Q: The target is an ArnR1-like winged helix-turn-helix domain-containing protein from unclassified Candidatus Bathyarchaeota, possibly just one domain of it, and the binder is a nanobody.

Target: MIEEKDPINSAVLVSKRSRLEIYLDVLQAIANGTSKATRIMYSANLSWKPLKETLTFLTEKGLIEVKKSRKSKRYYITPKGLRVLEYFKKLQEKIFSSS

Starting design: EVQLVESGGGLVQAGDSLRLSCTASGRTSNIYIMAWFRQAPGKEREFVSVIRLEYGSTDYADSVRGRFSISADSAKNTVYLQMNSLKPEDTAVYYCAVLQSFLSLLVSREDRYNHWGQGTQVTVSS

Folding the sequences together gives this model.
Amino acid sequence: MIEEKDPINSAVLVSKRSRLEIYLDVLQAIANGTSKATRIMYSANLSWKPLKETLTFLTEKGLIEVKKSRKSKRYYITPKGLRVLEYFKKLQEKIFSSS
Amino acid sequence: EVQLVESGGGLVQAGDSLRLSCTASGRTSNIYIMAWFRQAPGKEREFVSVIRLEYGSTDYADSVRGRFSISADSAKNTVYLQMNSLKPEDTAVYYCAVLQSFLSLLVSREDRYNHWGQGTQVTVSS
Repeated sequence: MIEEKDPINSAVLVSKRSRLEIYLDVLQAIANGTSKATRIMYSANLSWKPLKETLTFLTEKGLIEVKKSRKSKRYYITPKGLRVLEYFKKLQEKIFSSS
Repeated sequence: EVQLVESGGGLVQAGDSLRLSCTASGRTSNIYIMAWFRQAPGKEREFVSVIRLEYGSTDYADSVRGRFSISADSAKNTVYLQMNSLKPEDTAVYYCAVLQSFLSLLVSREDRYNHWGQGTQVTVSS
């Protein structure tokens, strides 16, 4: 179990996904067509609280949009969200490509 | 969930070659990184090689560069590790790992990976 009592656990905690990594994982899941929160939670390997915070943030920044019907919320990527994913994809390609 | 099955381990002599494979099944649609790690007796698990599936780029630990080659068959969700010019110090349990995260930085760190195979033993006798 990860607890704050142990120095070794503190070192392991430094290795968690950063907030940026979580945002991009959720954004990519939505870009792949996952529109319901419970499915996004599975795809991005998140519990409910960090997922809710991430969806709020991405919506506020205009990277995703929410569409509400009577009984459901669905999340969709925006053109701005697609551009953000493309920029990070290109950056990683330039850093890690051998050519 | 993702399941990983390694194969191809065995007992060989120094200078021989082996080819390991690892096949992912289950929820495979967002696998970005497949990697090999190894753990020798009494040592910590160490990075061996990684392939970034979307870009095709590869990287290797210095101790295996030039001798090992990683490749992938994305249609089969399978990664391969061709191990040439094997040495006794290559003796280890070899583990396959996957990363289902869009941002593929720090991929030589074992704590980045959230799904692991059970490992396959490679033993190189002198």

How does this design sit?

A: All structures and changes in binding here are computed, not measured. Numbering runs sequentially along each chain, without an antibody scheme.

The binder's CDR3 lies against the target's helices. Its F102 nestles among target L24, Q28, L85, F88 and K89, with backbone hydrogen bonds to D25 and Q92. Binder L103 meets target L20, E21, L24 and Q92, L105 rests on F96, and R112 forms a salt bridge with E21. In CDR2, binder R52 also leans on target F96, E54 pairs with K89, and Y55 covers K89, Q92 and E93. In CDR1, binder N30 hydrogen-bonds to the backbone of target S43.

Q: What does the mutation R52H do in CDR2?

A: The calculation disfavors it. Arginine lies against target F96, whereas the histidine candidate has no reliable pose. The shorter side chain may fail to reach that ring.

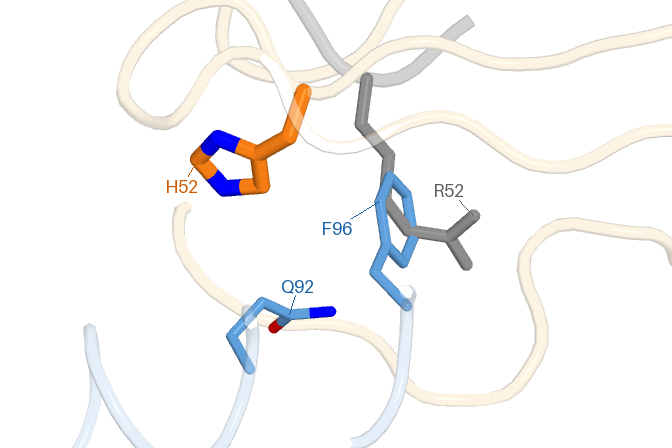
R52H near target Q92 and F96, with the old side chain gray, the new one orange and target residues blue. The close-ups each come from a single predicted structure, whose polar contacts are dashed; the text follows the consensus of the predictions, so the two can differ.

Q: What about S29D/Y55F/S57I, across CDR1 and CDR2?

A: This candidate is more likely to bind, by the model, and becomes the running best. Binder S57 hydrogen-bonds to the backbone of target F96; isoleucine instead packs against E93, F96 and S97, plausibly burying more nonpolar surface. Binder F55 keeps target K89 and E93 but leaves Q92, and D29 grazes N32, where serine has no steady partner. The pose also shifts, so no single mutation can take the credit.

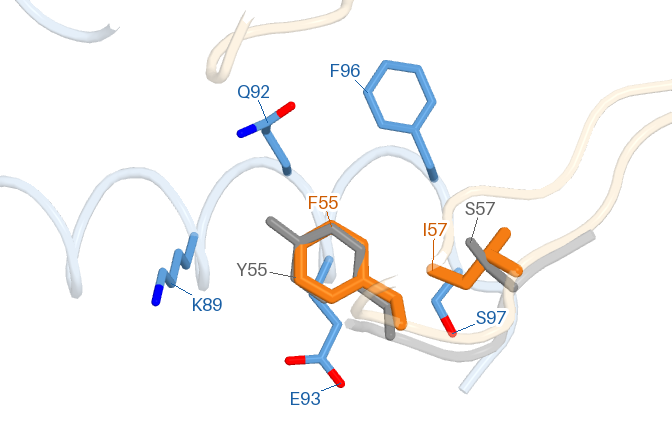
Y55F and S57I beside target K89, Q92, E93, F96 and S97.

Q: How does R52S/E54L/F102R fare?

A: It is strongly disfavored by the calculation. The binder gives up R52's contact with target F96 and E54's salt bridge to K89, and puts a charge into F102's largely hydrophobic site. Any of these could hurt, and no dependable pose emerges to separate them.

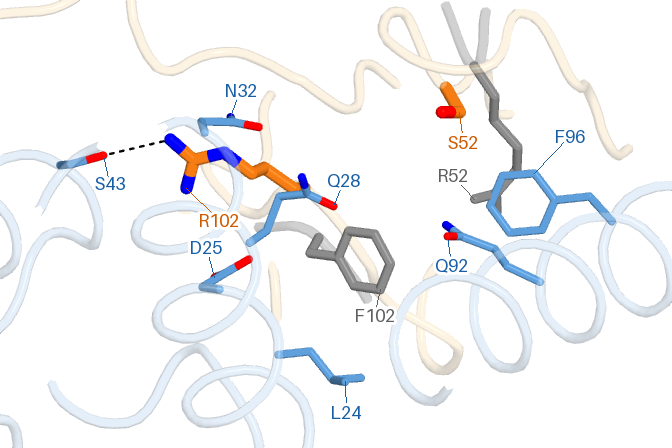
F102R and R52S with target L24, D25, Q28, Q92 and F96.

Q: And L103M, in CDR3?

A: By the model, it is less likely to bind than the running best. Leucine fits against target L20, E21, L24 and Q92, while the methionine candidate cannot be placed with confidence. Both are hydrophobic, so leucine's branched shape may matter.

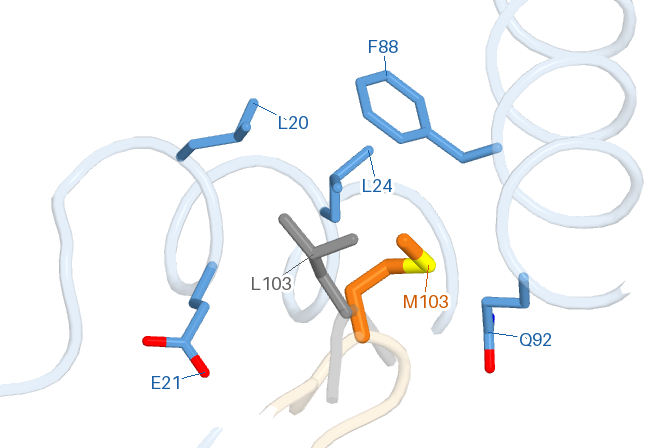
L103M among target L20, E21, L24, F88 and Q92.

Q: What happens with F102H/R109W/N114L, all in CDR3?

A: The calculation disfavors it heavily. Binder R109 and N114 only brush target S15 and N45, whereas F102 is well embedded. A smaller, more polar ring there is a plausible cause, but the mutations come together and the new pose is uncertain.

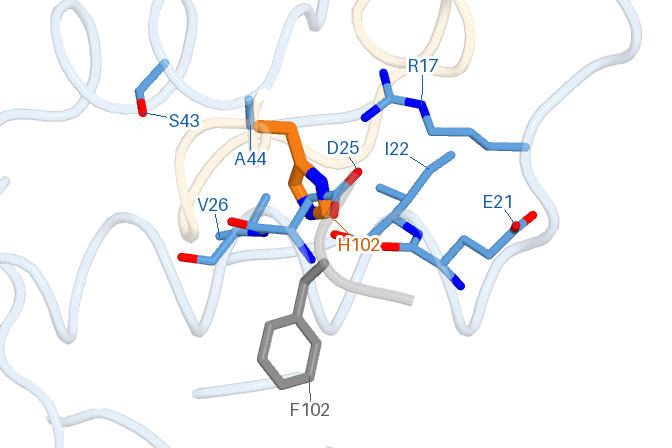
F102H, with the variant laid onto the earlier design's pose, near target E21, I22, D25 and V26.

Q: What about F55Y/I57S/E110R?

A: This candidate is less likely to bind, by the model, and its placement is unresolved. It restores the starting CDR2, removing I57's packing on target E93, F96 and S97, and reverses the charge of binder E110, which has no steady contact. That fits a benefit from F55 and I57, though E110R clouds the comparison.

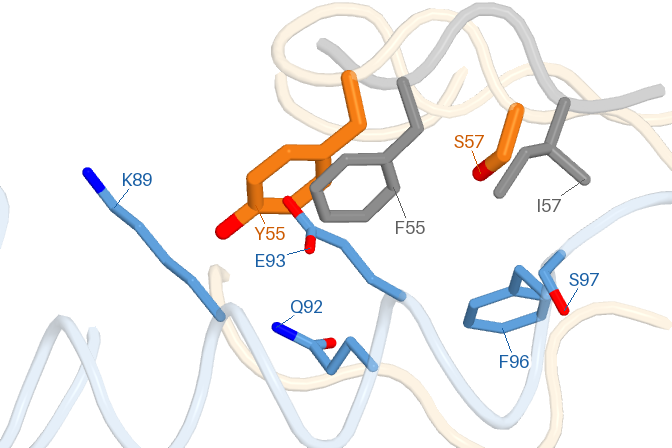
I57S and F55Y beside target K89, Q92, E93, F96 and S97.

Q: How does I33A, in CDR1, compare?

A: The calculation favors it, and it joins the running best. Neither side chain steadily touches the target, and elsewhere binder E54 loses its salt bridge to target K89. The contacts do not explain the gain.

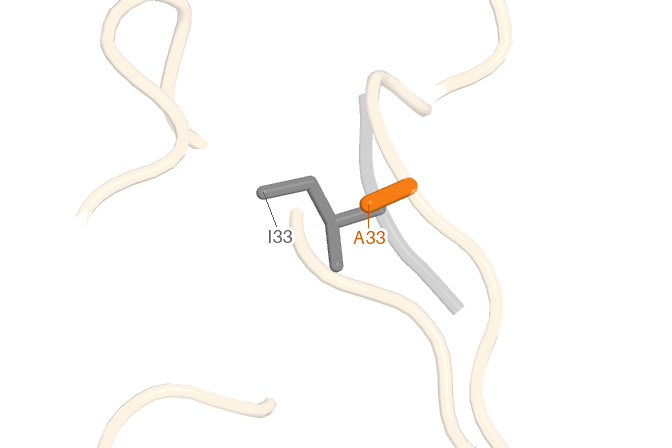
I33A, with no target residue close enough to be drawn.

Q: And S104V, in CDR3?

A: Binding becomes more likely, by the model, so this mutation is carried forward too. Both residues hydrogen-bond to target Q92 through their backbone. With that contact unchanged, one possibility is that the compact, branched valine steadies the loop.

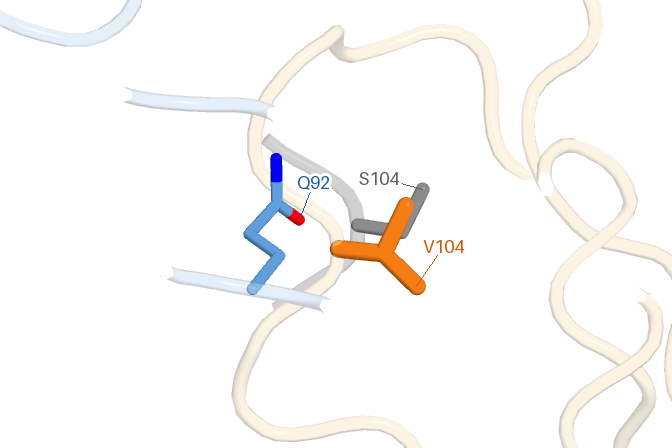
S104V next to target Q92.

Q: What does L103V do?

A: It is sharply disfavored by the calculation. Valine keeps target E21 and L24 and picks up F88, but loses L20 and Q92. Binder F102 also loses target L24, and I57 loses E93. Binder Y32 gains a hydrogen bond to target N32, while R27 approaches the like-charged target R39. Given the methionine result, this site seems to need both leucine's reach and its shape.

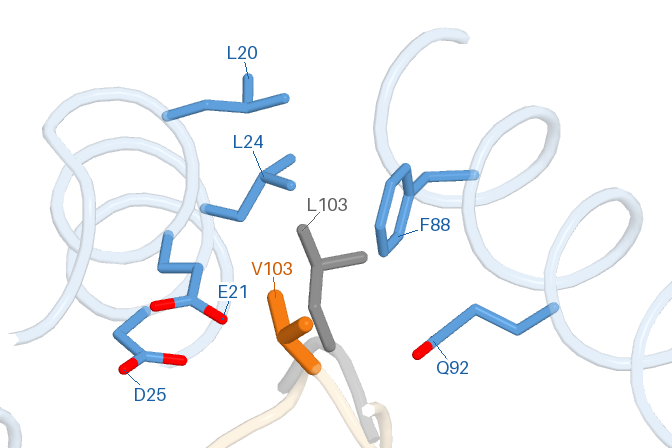
L103V among target L20, E21, L24, D25, F88 and Q92.

Q: What about I57M/Q100L/F102G?

A: The model makes it far less likely to bind, and finds no trustworthy pose. Glycine removes the binder's F102 ring, leucine cannot make the side-chain hydrogen bond that Q100 offers target N45, and methionine alters the shape facing F96. Their individual costs are unknown.

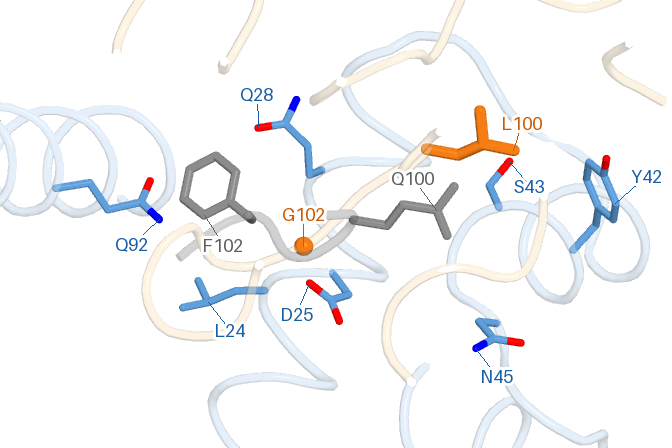
F102G and Q100L with target L24, D25, Q28, N45 and Q92.

Q: And Q100Y by itself?

A: The calculation strongly disfavors it. Glutamine hydrogen-bonds to target N45, while tyrosine only skims N45 and D25. A rigid ring probably suits this polar spot less well than a flexible amide.

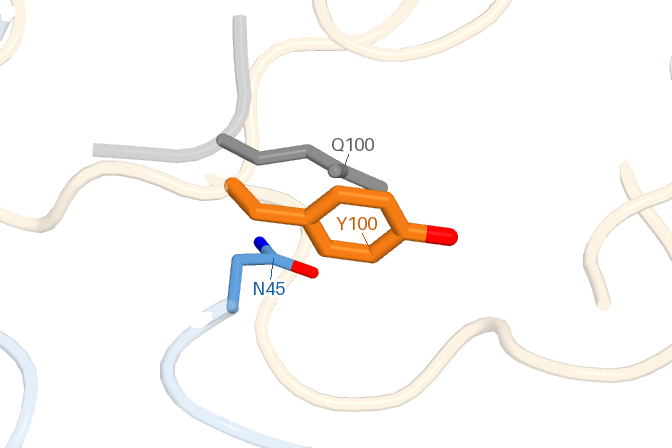
Q100Y beside target N45.

Q: How does E54F fare, in CDR2?

A: It is much less likely to bind, by the model. Even without its salt bridge, binder E54 packs against target K89; with phenylalanine, the pose becomes uncertain. Added bulk or the loss of negative charge beside the lysine could be responsible.

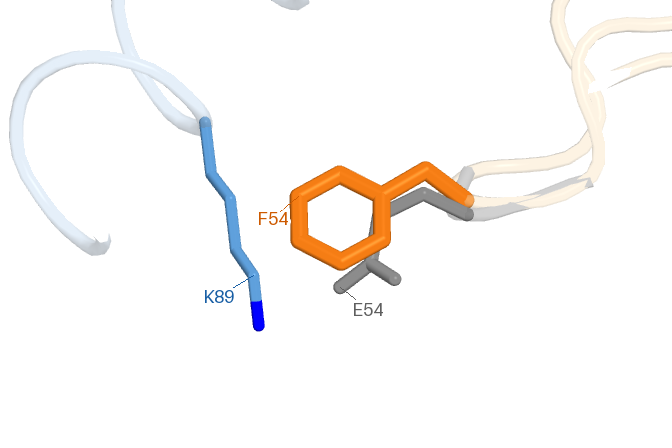
E54F near target K89, with the variant laid onto the earlier design's pose.

Q: What does L99N change, in CDR3?

A: The calculation has no real preference, and the running best stays. Neither residue makes steady contact with the target, which may be why the switch to a polar side chain is tolerated.

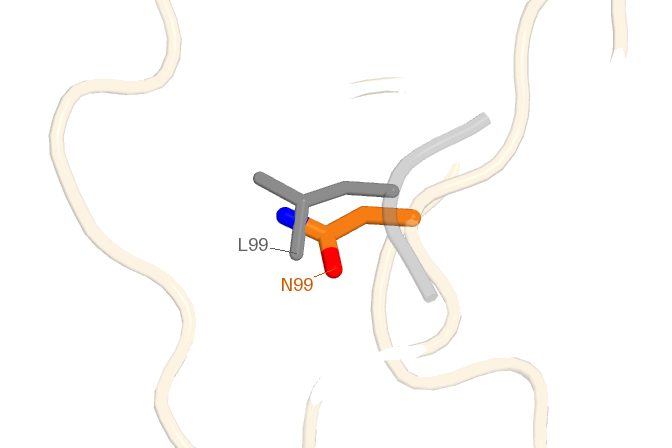
L99N, with no target residue near enough to show.

Q: What about D29T/I57V/F102I?

A: It is heavily disfavored by the calculation. Binder I102 keeps the backbone hydrogen bonds and target L24, Q28 and F88, but misses L85 and K89. V57 retains only target F96, and T29 brushes N32 but no longer S43. Binder L103 loses target L24 and Q92, and R27 nears the positive target R39. New contacts from binder Y32 to target N32 and from F55 to F96 apparently cannot compensate. The smaller side chains may underfill the interface, though none is tested alone.

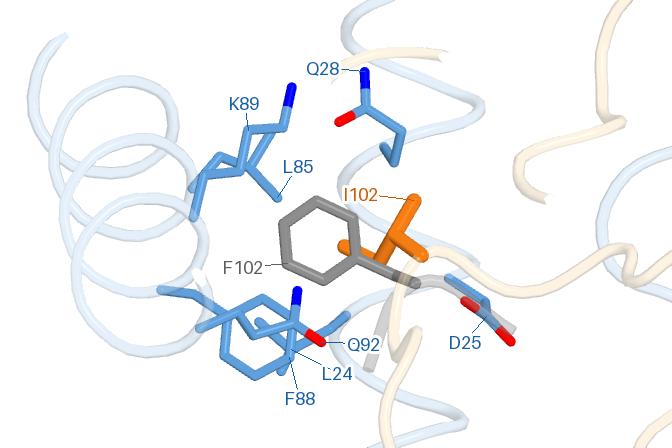
F102I among target L24, D25, Q28, L85, F88, K89 and Q92.

Q: And V104F?

A: By the model, binding is far less likely. Phenylalanine keeps the backbone bond to target Q92 and adds packing on F96, while binder L106 gains target V14. However, binder R52 loses F96. The large ring may crowd out the arginine, a problem serine and valine would avoid.

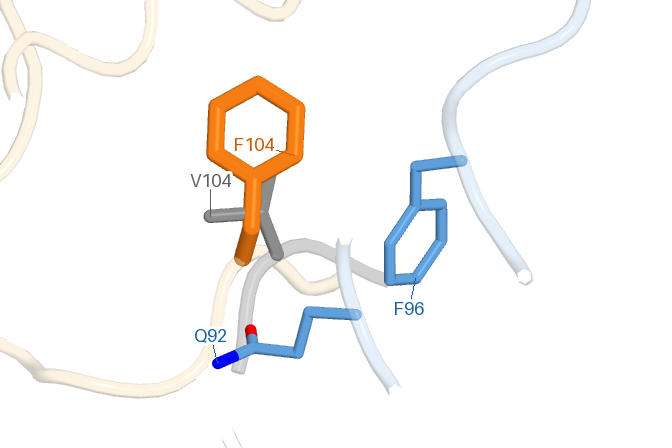
V104F beside target Q92 and F96.

Q: How does V107T compare, in CDR3?

A: It is about as likely to bind as the running best, by the model, and is not kept. The two side chains are similar in shape, and neither holds a steady target contact.

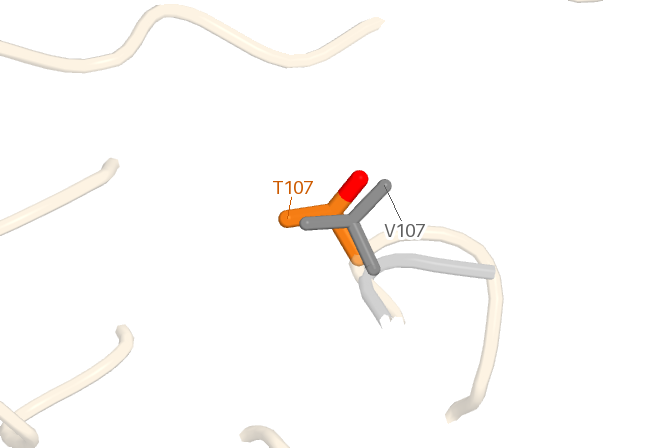
V107T, with no target residue within drawing range.

Q: What does L105I do?

A: The calculation neither favors nor disfavors it, so leucine stays. Both isomers pack on target F96, suggesting some freedom of shape here. Binder Q100 loses its hydrogen bond to target N45 without evident cost, so that bond alone may not explain the Q100Y result.

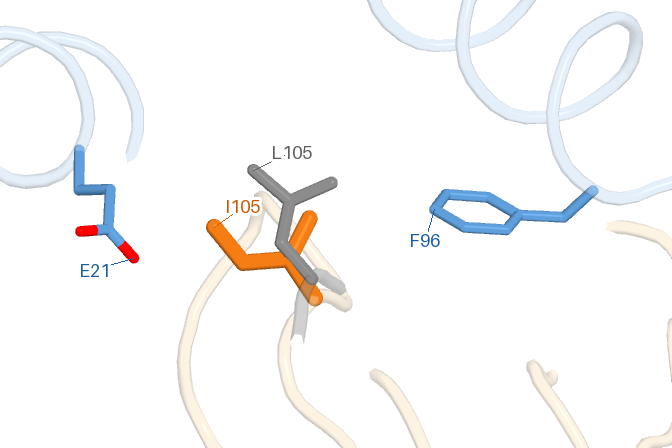
L105I with target E21 and F96.

Q: Which design is best overall?

A: The one carrying S29D/I33A/Y55F/S57I/S104V. The calculation strongly favors it over the start, although its predicted interface is only moderately certain.

Final design: EVQLVESGGGLVQAGDSLRLSCTASGRTDNIYAMAWFRQAPGKEREFVSVIRLEFGITDYADSVRGRFSISADSAKNTVYLQMNSLKPEDTAVYYCAVLQSFLVLLVSREDRYNHWGQGTQVTVSS

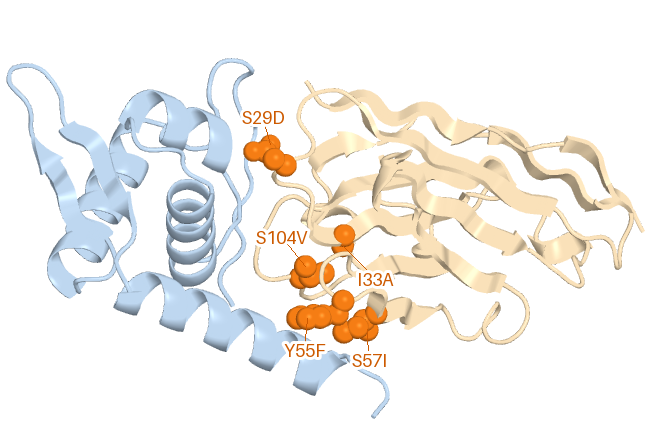
The whole final complex, with the target pale blue, the binder pale orange and side chains that differ from the start as orange spheres.

Q: What does this target want from a binder?

A: The predictions favor a hydrophobic CDR3 core: F102 against target L24, Q28, L85, F88 and K89, with L103 beside it on L20, E21, L24 and Q92. Leucine beats both methionine and valine at 103. Every candidate replacing F102 does much worse, although each carries other mutations too. Backbone hydrogen bonds to target D25 and Q92 accompany this core, and compact valine is preferred at binder position 104.

Around target F96, the predictions favor the binder's long R52 and accept leucine or isoleucine at 105. Nonpolar F55 and I57 suit the neighboring surface, though they are favored only as a group with D29. At the edges, the preferred design keeps polar residues: E54 by target K89, Q100 by N45, and R112 paired with E21. Alanine is favored at binder position 33 for reasons the contacts leave open, while 99 and 107 tolerate the polar swaps tried.

The predictions argue against shortening R52 or L103, and against bulky aromatic rings at binder positions 54, 100 and 104, even where a ring adds a contact.